The target was the Immunity MXAN-0049 protein domain-containing protein from Paenibacillus.

Target sequence: MEYYILAQDERITEFEEPAGIAKSVDQRLLRDEEGRAALEHTILQFYTQGKGEYIEFIQRPIPLVSDALKAIFERYQPNVYYKLVVLADVKAMKQSLYWIAVPETVNSLSEESEWNRSDTLKRPVLEPNRLGHYKIFRIAERLEDFIVVDLDVAESILRYGLKGITLKKIDVRGM

Starting minibinder: GKKVTEEEYEEFVATRRRQMKSIKARHKEKIKLMRERGDSEKEIERARKQYKAAQKTLKIFIKLVKKIRKEIVRQQ

A model of the two together, with the target as the first chain:
């Protein structure tokens, strides 16, 4: 099975985003069930001027998936945490649905993984014995926090032509 | 300056209602998959709470748009 890092396409530099989301959502609340439960009653609505492109994945400061990408994720991995985020353009009477997405964290990096002195990944290498049945999972180690998808999910993303996503192949130990 | 037409209001509301129906259908499929996989009732209840919160948010949006439109018509 092949695996890919889900990344935002950095070639698209002007995109619609919920500016200020990091002030409204303490990312520490996303770490566990209690924090996530505290977010369930919060209304997350943000405004945009409508000048940027619509993209299906916004990686920072908090991972946001489009409604279309969420639909793909739910077919393959139904146990991902989601919180609705509405991005509204009042002048155009348009809105986009985004979702904070937090897949389960898996201790998936092998000892063959190479790290920079900055505590960022130089070369991630997955440990196949710890991947289980996950088709979508999160790596959260040191300064790294990203989503990994398997080949089935990656092919669906490409098949539906979702905009603004880059899939970066990740090495698996012994392959 | 662009004024919002009656057609644009109706399409905005119709789009939100279609999104709510799509989210409902996907939620039912998600629950089915969770039961087939043997997920706990606690995990299933968490998924239901997330779904209900999303539906409530979209309903609040529909009500807000309708209130704004009603206020504009009354002032004409």
């Amino acid at each position: 099975m092949e695996y890919y890092i889900l990344a935002q396409d950095e070639r698209i530099t002007e995109f619609e985003e919920p500016a200020g989301i990091a002030k409204s959502v303490d990312q520490r609340l996303l770490r566990d069930e209690e924090g996530r439960a505290a977010l369930e009653h919060t209304i997350l609505q943000f405004y945009t001027q409508g000048k940027g492109e619509y993209i299906e994945f916004i990686q920072r400061p908090i991972p946001l998936v489009s409604d279309a990408l969420k639909a793909i994720f739910e077919r393959y991995q139904p146990n991902v945490y989601y919180k609705l985020v509405v991005l509204a353009d009042v002048k155009a009477m348009k809105q986009s649905l985004y979702w904070i997405a937090v897949p389960e964290t898996v201790n998936s990096l092998s000892e063959e993984s190479e790290w920079n002195r900055s505590d960022t990944l130089k070369r991630p290498v997955l440990e196949p014995n710890r991947l289980g049945h996950y088709k979508i999972f999160r790596i959260a180690e040191r300064l790294e926090d990203f989503i990994v998808v398997d080949l089935d999910v990656a092919e669906s993303i490409l098949r539906y032509g979702l905009k603004g996503i880059t899939l970066k192949k990740i090495d698996v130990r012994g392959m | 300056g662009k004024k919002v037409t009656e057609e644009e209001y109706e399409e905005f509301v119709a789009t939100r209602r279609r999104q709510m129906k799509s989210i409902k259908a996907r939620h039912k499929e998600k629950i089915k998959l969770m039961r087939e996989r043997g997920d706990s009732e606690k995990e299933i209840e968490r998924a239901r709470k997330q779904y209900k919160a999303a539906q409530k948010t979209l309903k609040i949006f529909i009500k807000l748009v309708k209130k704004i439109r009603k206020e504009i018509v009354r002032q004409q």

All structures and binding effects here were predicted by computation, and none was measured.

We begin with I23L and Q50I. On the binder's first helix, Ile23 rested against target Trp99, and on its second, Gln50 met target Tyr81. With these changes, the predicted verdict for binding was impairment. No reliable pose emerged to explain it, and the starting design remained the parent, the best design so far.

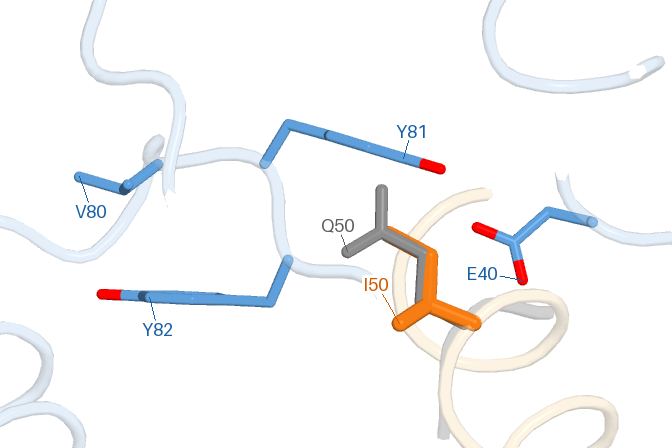
Q50I is shown with the old side chain gray, the new one orange, and target residues, including Tyr81 and Tyr82, blue. Dashes in these pictures mark polar contacts in a single prediction; only those that persist from model to model count as bonds in the text.

Next, Q50I came with L58P, where the second helix touched target Leu84. The substitutions reduced predicted affinity. The binder could not be placed with confidence, though proline may have disrupted the helix.

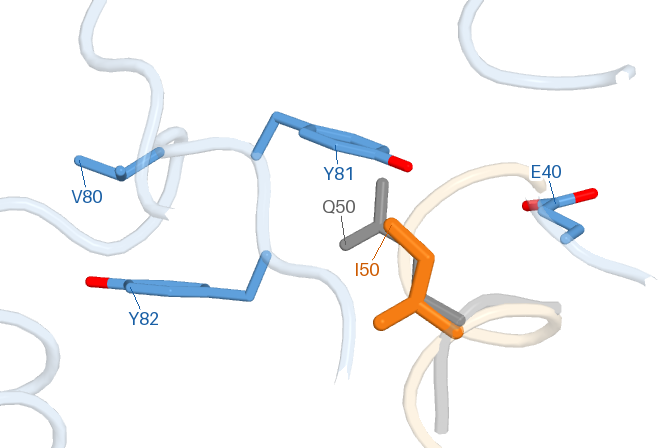
Q50I is overlaid on the parent's pose, near target Tyr81 and Tyr82.

L64N and R69F changed second-helix residues that had no consistent target contact. In the model, this variant looked like a far better binder and became the parent. Asn64 hydrogen-bonded to target Gln45, as did the binder's Thr57 backbone, while Phe69 only grazed target Met93. A polar partner for Gln45 may have helped, but neither change was tested alone.

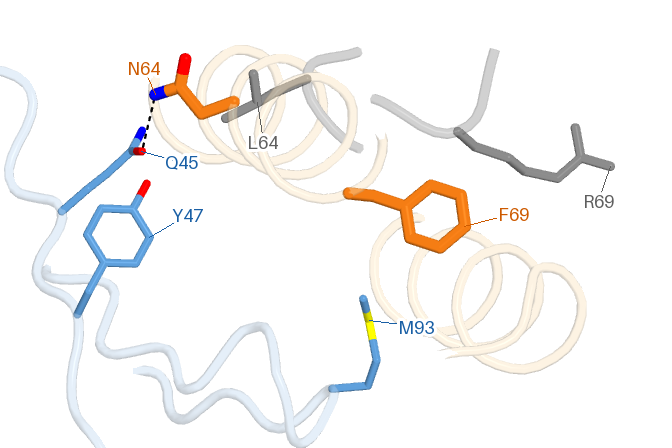
L64N and R69F appear with target Gln45, Tyr47 and Met93.

V4W, A53R and I60N altered a loop valine against target Lys91 and Met93, an alanine grazing target Glu40 and Lys83, and an isoleucine on target Ile43. The computed verdict was severe impairment. Trp4 and Arg53 made new hydrogen bonds, but binder Thr57 lost its hold on target Ile43 and Gln45. Polar Asn60 may also have suited that hydrophobic isoleucine poorly.

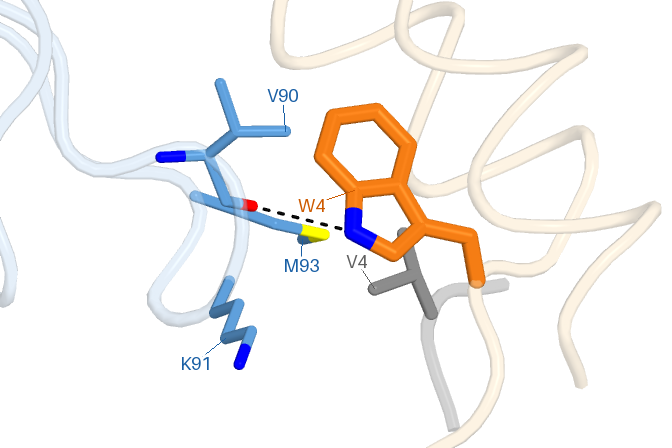
V4W appears with target Val90, Lys91 and Met93.

Y9A, A54I and I68V followed. Tyr9 had brushed target Met93, Ala54 sat against target Leu84 and Trp99, and Ile68 met target Tyr47 and Val90. The substitutions sharply reduced predicted affinity. Ile54 kept only Trp99, and Val68 scarcely reached Tyr47, suggesting too much bulk at one site and too little at the other.

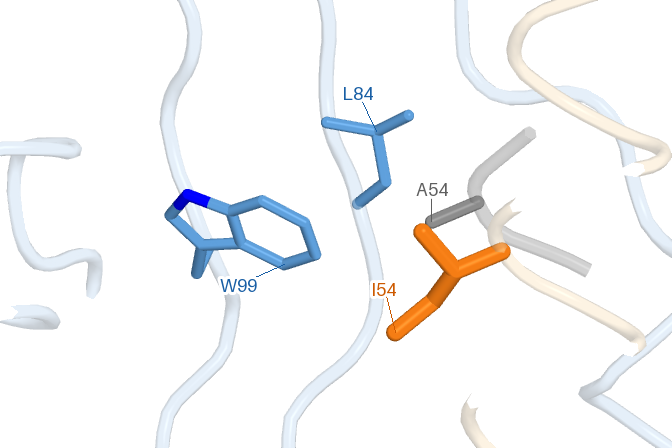
A54I appears with target Leu84 and Trp99.

M34T, T57S and I60Y replaced a methionine then without a steady partner, a threonine on target Ile43 and Leu84, and an isoleucine also on Ile43. The modelled variant looked like a worse binder than the parent. Ser57 made only glancing contacts, and Tyr60 reached target Gln45, which lost its bond to binder Asn64. Removing threonine's methyl group may have loosened the packing.

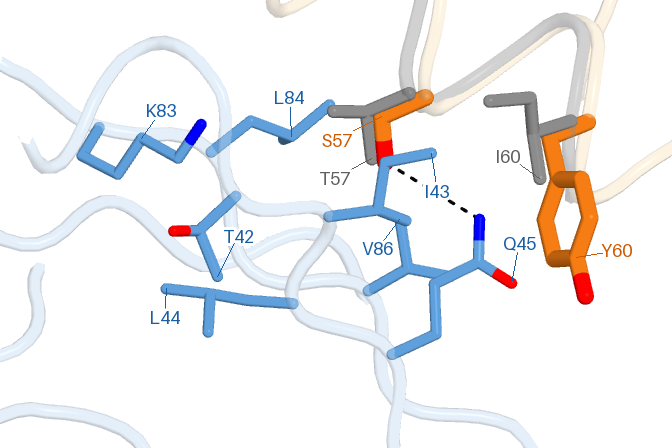
T57S and I60Y appear with target Ile43, Gln45 and Leu84.

Q50F and F69I changed the glutamine against target Tyr81 and the phenylalanine skimming target Met93. The predicted verdict was a large impairment. There was no dependable pose to interpret, although every replacement of binder Gln50 had now accompanied a loss.

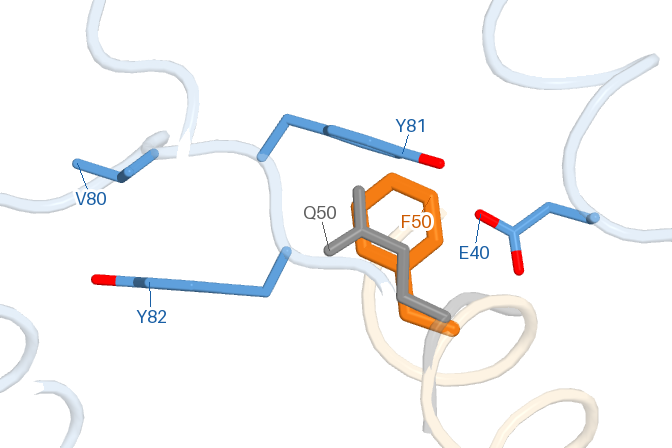
Q50F appears with target Val80, Tyr81 and Tyr82.

I60L and F61Y involved neighbors: Ile60 touched target Ile43, while Phe61 spanned target Gln45, Tyr47, Val86, Ala88 and Gln95. The pair greatly lowered computed affinity. Tyr61 no longer met Tyr47, and target Gln45 lost its bonds to binder Thr57 and Asn64. Perhaps the added hydroxyl was hard to accommodate.

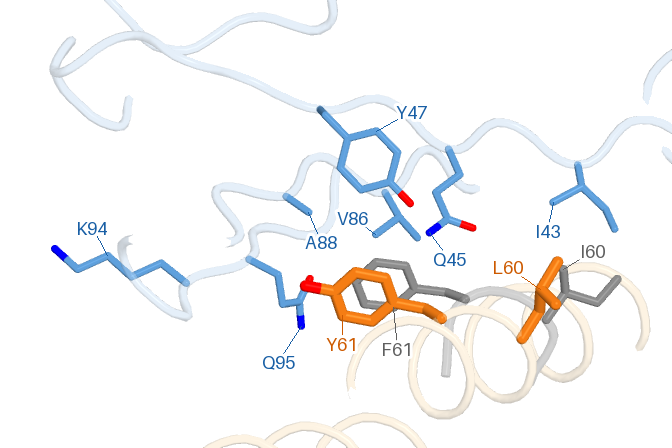
F61Y and I60L appear with target Ile43, Gln45, Tyr47 and Val86.

R26I, A53W and N64V replaced an arginine salt-bridged to target Asp67, the alanine near target Glu40, and the asparagine bonded to target Gln45. This variant looked like a much weaker binder in the predictions. Its pose was uncertain, but hydrophobic side chains could not have supplied either polar interaction.

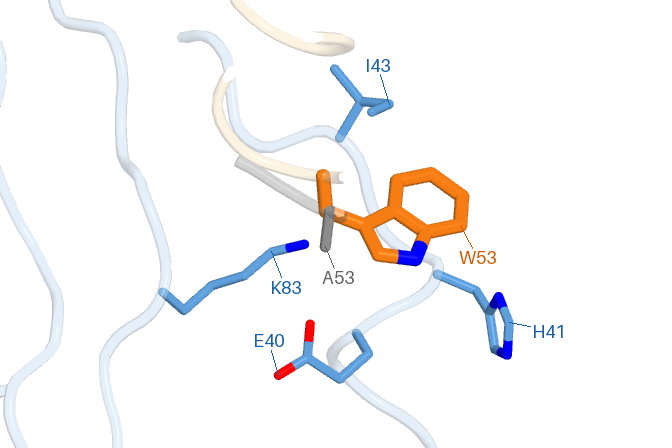
A53W appears with target Glu40, His41 and Lys83.

E8M and E43N replaced glutamates that skimmed target Met93 and Asn79, respectively, while F61L replaced the ring lying across target Gln45, Val86 and their neighbors. The computed verdict was a large improvement, and all three changes were carried forward. Met8 packed against target Ala92 and Met93, Leu61 retained Gln45 and Val86, and Asn43 had no stable partner. Hydrophobic cover for Met93 plausibly helped, even though hydrogen bonds to Gln45 were lost.

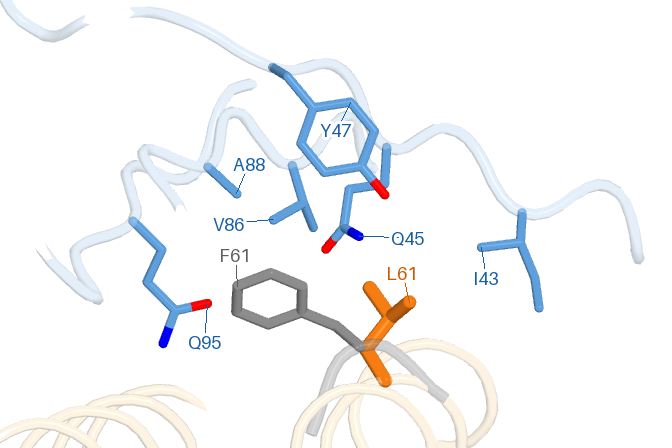
F61L appears with target Gln45, Tyr47 and Val86.

Then came F12M, M34I and R46K. Phe12 lay along target Met93, Lys94 and Gln95, Met34 touched target Pro78, and Arg46 paired with target Glu33. These substitutions cut predicted affinity steeply. Ile34 and Lys46 kept their partners, but Met12 held only Met93, so the missing ring may have mattered. Binder Lys30 also let go of target Pro78.

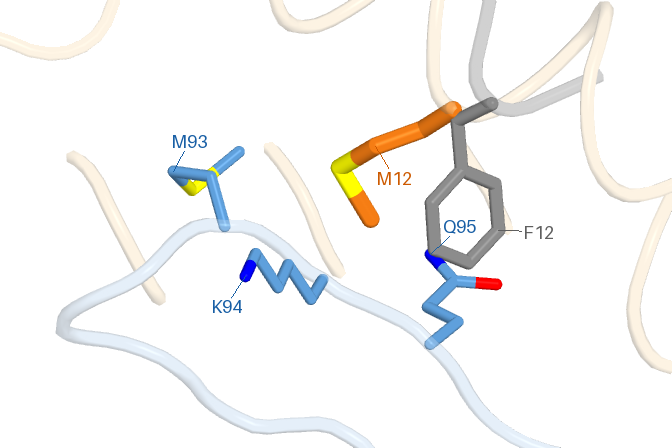
F12M appears with target Met93, Lys94 and Gln95.

Q19V, R37K and R46K changed a glutamine on target Leu97, an arginine brushing target Tyr76 through Pro78, and the partner of target Glu33. The modelled variant looked far worse than the parent. The Leu97 contact and salt bridge survived, while binder Met8, Arg26 and Lys30 lost interactions elsewhere. The local contacts offered no clear cause.

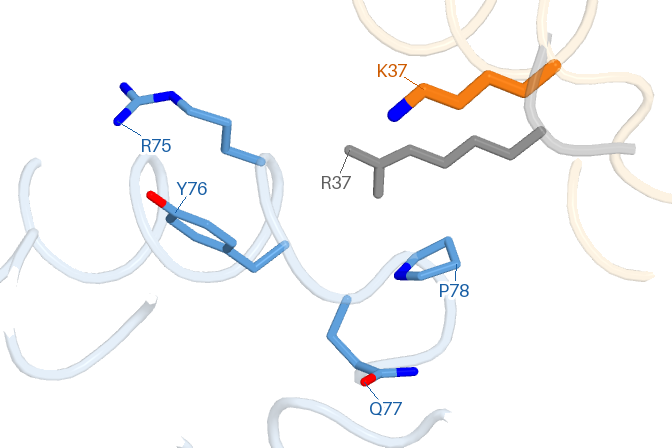
R37K appears with target Arg75, Tyr76, Gln77 and Pro78.

F12L, K56Y and T57W altered the ring along target Met93 through Gln95, a lysine without steady contacts, and the threonine on target Ile43 and Leu84. The predicted verdict was heavy impairment. Leu12 kept its partners and Tyr56 found none. Trp57 reached target Glu40 through Ile43 while binder Ala53, Ala54 and Ile60 lost packing, as if its bulk had lifted the helix.

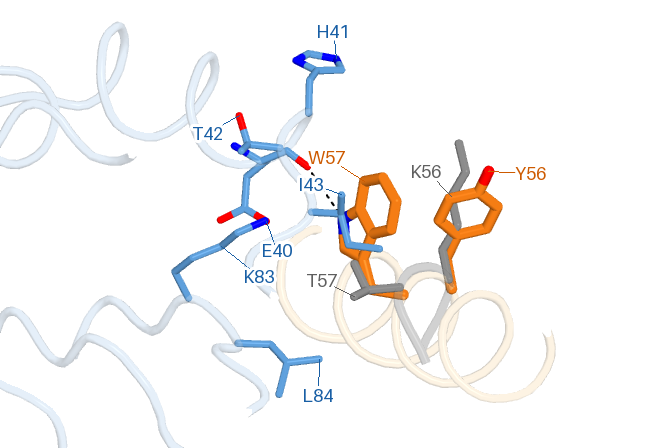
T57W and K56Y appear with target Glu40, His41, Ile43 and Leu84.

V4M and I23F enlarged residues touching target Met93 and Trp99, respectively. The substitutions strongly reduced expected affinity. Phe23 stayed on Trp99, but Met4 disengaged, and binder Tyr9 also left Met93. Compact valine may have fitted this loop better.

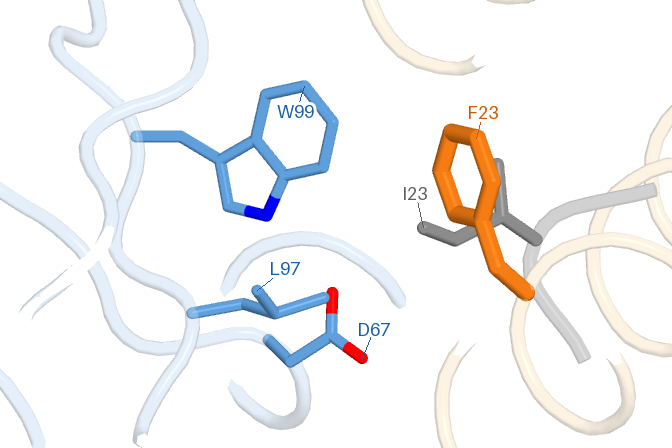
I23F appears with target Asp67, Leu97 and Trp99.

F12P and K30R changed the ring beside target Met93 and a lysine bonded to target Glu74 and the Pro78 backbone. The variant looked like a far poorer binder in the model. Arg30 added a bond to the target's Val80 backbone but approached the like charge of target Lys70. Binder Val4 and Met8 both left Met93, possibly because proline distorted the first helix.

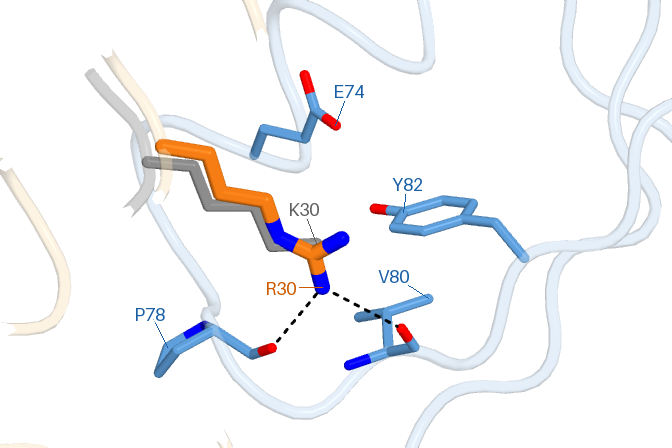
K30R appears with target Glu74, Pro78, Val80 and Tyr82.

F12T, Q19T and R37T put threonines where the first helix met target Met93 through Gln95, Leu97 and, lightly, the Pro78 loop. The computed verdict was major impairment. Thr19 kept Leu97, Thr37 lost touch, and Thr12 traded packing for a hydrogen bond to the Met93 backbone, probably a poor substitute for an aromatic surface.

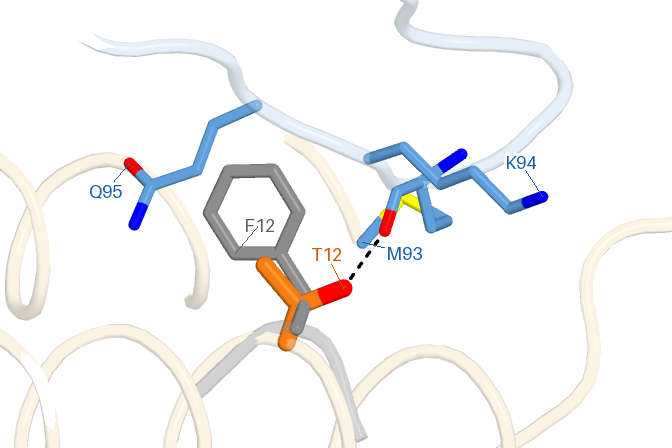
F12T appears with target Met93, Lys94 and Gln95.

F12M and R26Y replaced that same ring and the arginine contacting target Asp67 and Ala71. Together they greatly reduced predicted affinity. No trustworthy pose resulted, but giving up both the ring's packing and a salt bridge was a plausible cause.

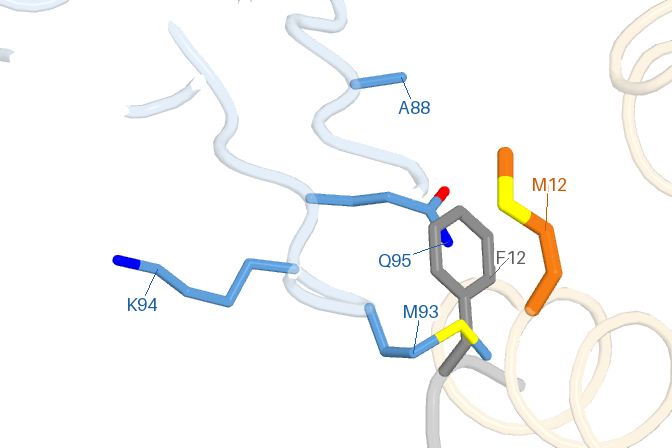
F12M appears with target Ala88, Met93, Lys94 and Gln95.

D39Y, K49R and L61T changed a loop aspartate grazing target Pro78, a lysine with no regular partner, and the leucine on target Gln45 and Val86. The modelled variant looked like a better binder than the parent and replaced it. Tyr39 lay against target Pro78 and Asn79, and Arg49 formed a salt bridge with target Glu40. Thr61 kept its packing, and both its backbone and binder Asn64 bonded to Gln45. Any of these additions could have contributed.

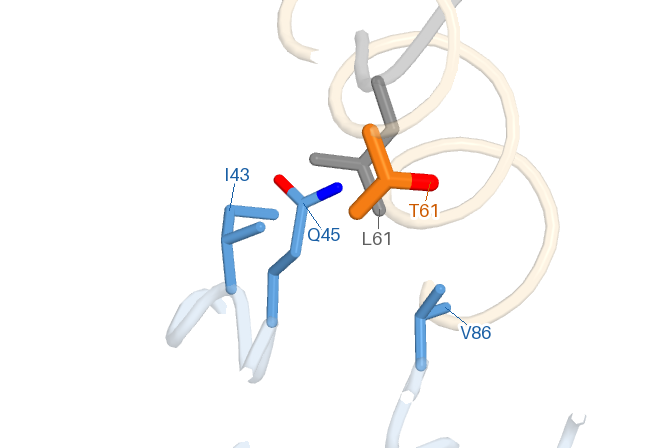
L61T appears with target Ile43, Gln45 and Val86.

That variant was the best overall, with a confidently modelled interface and predicted binding far better than at the start. It carried E8M, D39Y, E43N, K49R, F61T, L64N and R69F.

Final sequence: GKKVTEEMYEEFVATRRRQMKSIKARHKEKIKLMRERGYSEKNIERARRQYKAAQKTLKITIKNVKKIFKEIVRQQ

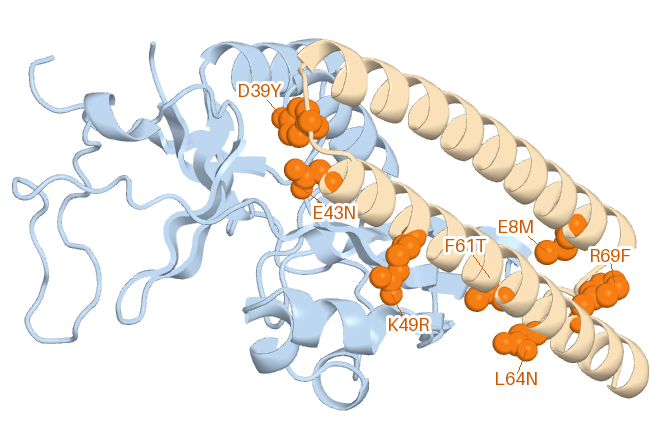
The final complex shows the target in pale blue and the binder in pale orange, with side chains that differ from the start as orange spheres.

So what did this target want? Because changes came in groups, the lessons for single positions are inferences. The predictions favored hydrophobic cover around target Met93, from compact Val4, Met8 and aromatic Phe12 on the binder. They also favored binder Ile23 on target Trp99, and binder Met34 and Tyr39 on target Pro78.

Along the second helix, they favored modest side chains against the target's strands: small Ala54, Thr57, aliphatic Leu58 and Ile60, and leucine or threonine over a ring at 61. Amides at binder Gln50 and Asn64 supplied hydrogen bonds to the target's Tyr82 backbone and Gln45. Positive charges at binder Arg26, Lys30, Arg46 and Arg49 met target Asp67, Glu74, Glu33 and Glu40, respectively.

The predictions disfavored variants that put proline in a helix, added bulk at binder positions 4, 53, 54 or 57, made Gln50 hydrophobic, or gave up the charge of Arg26 or the ring of Phe12.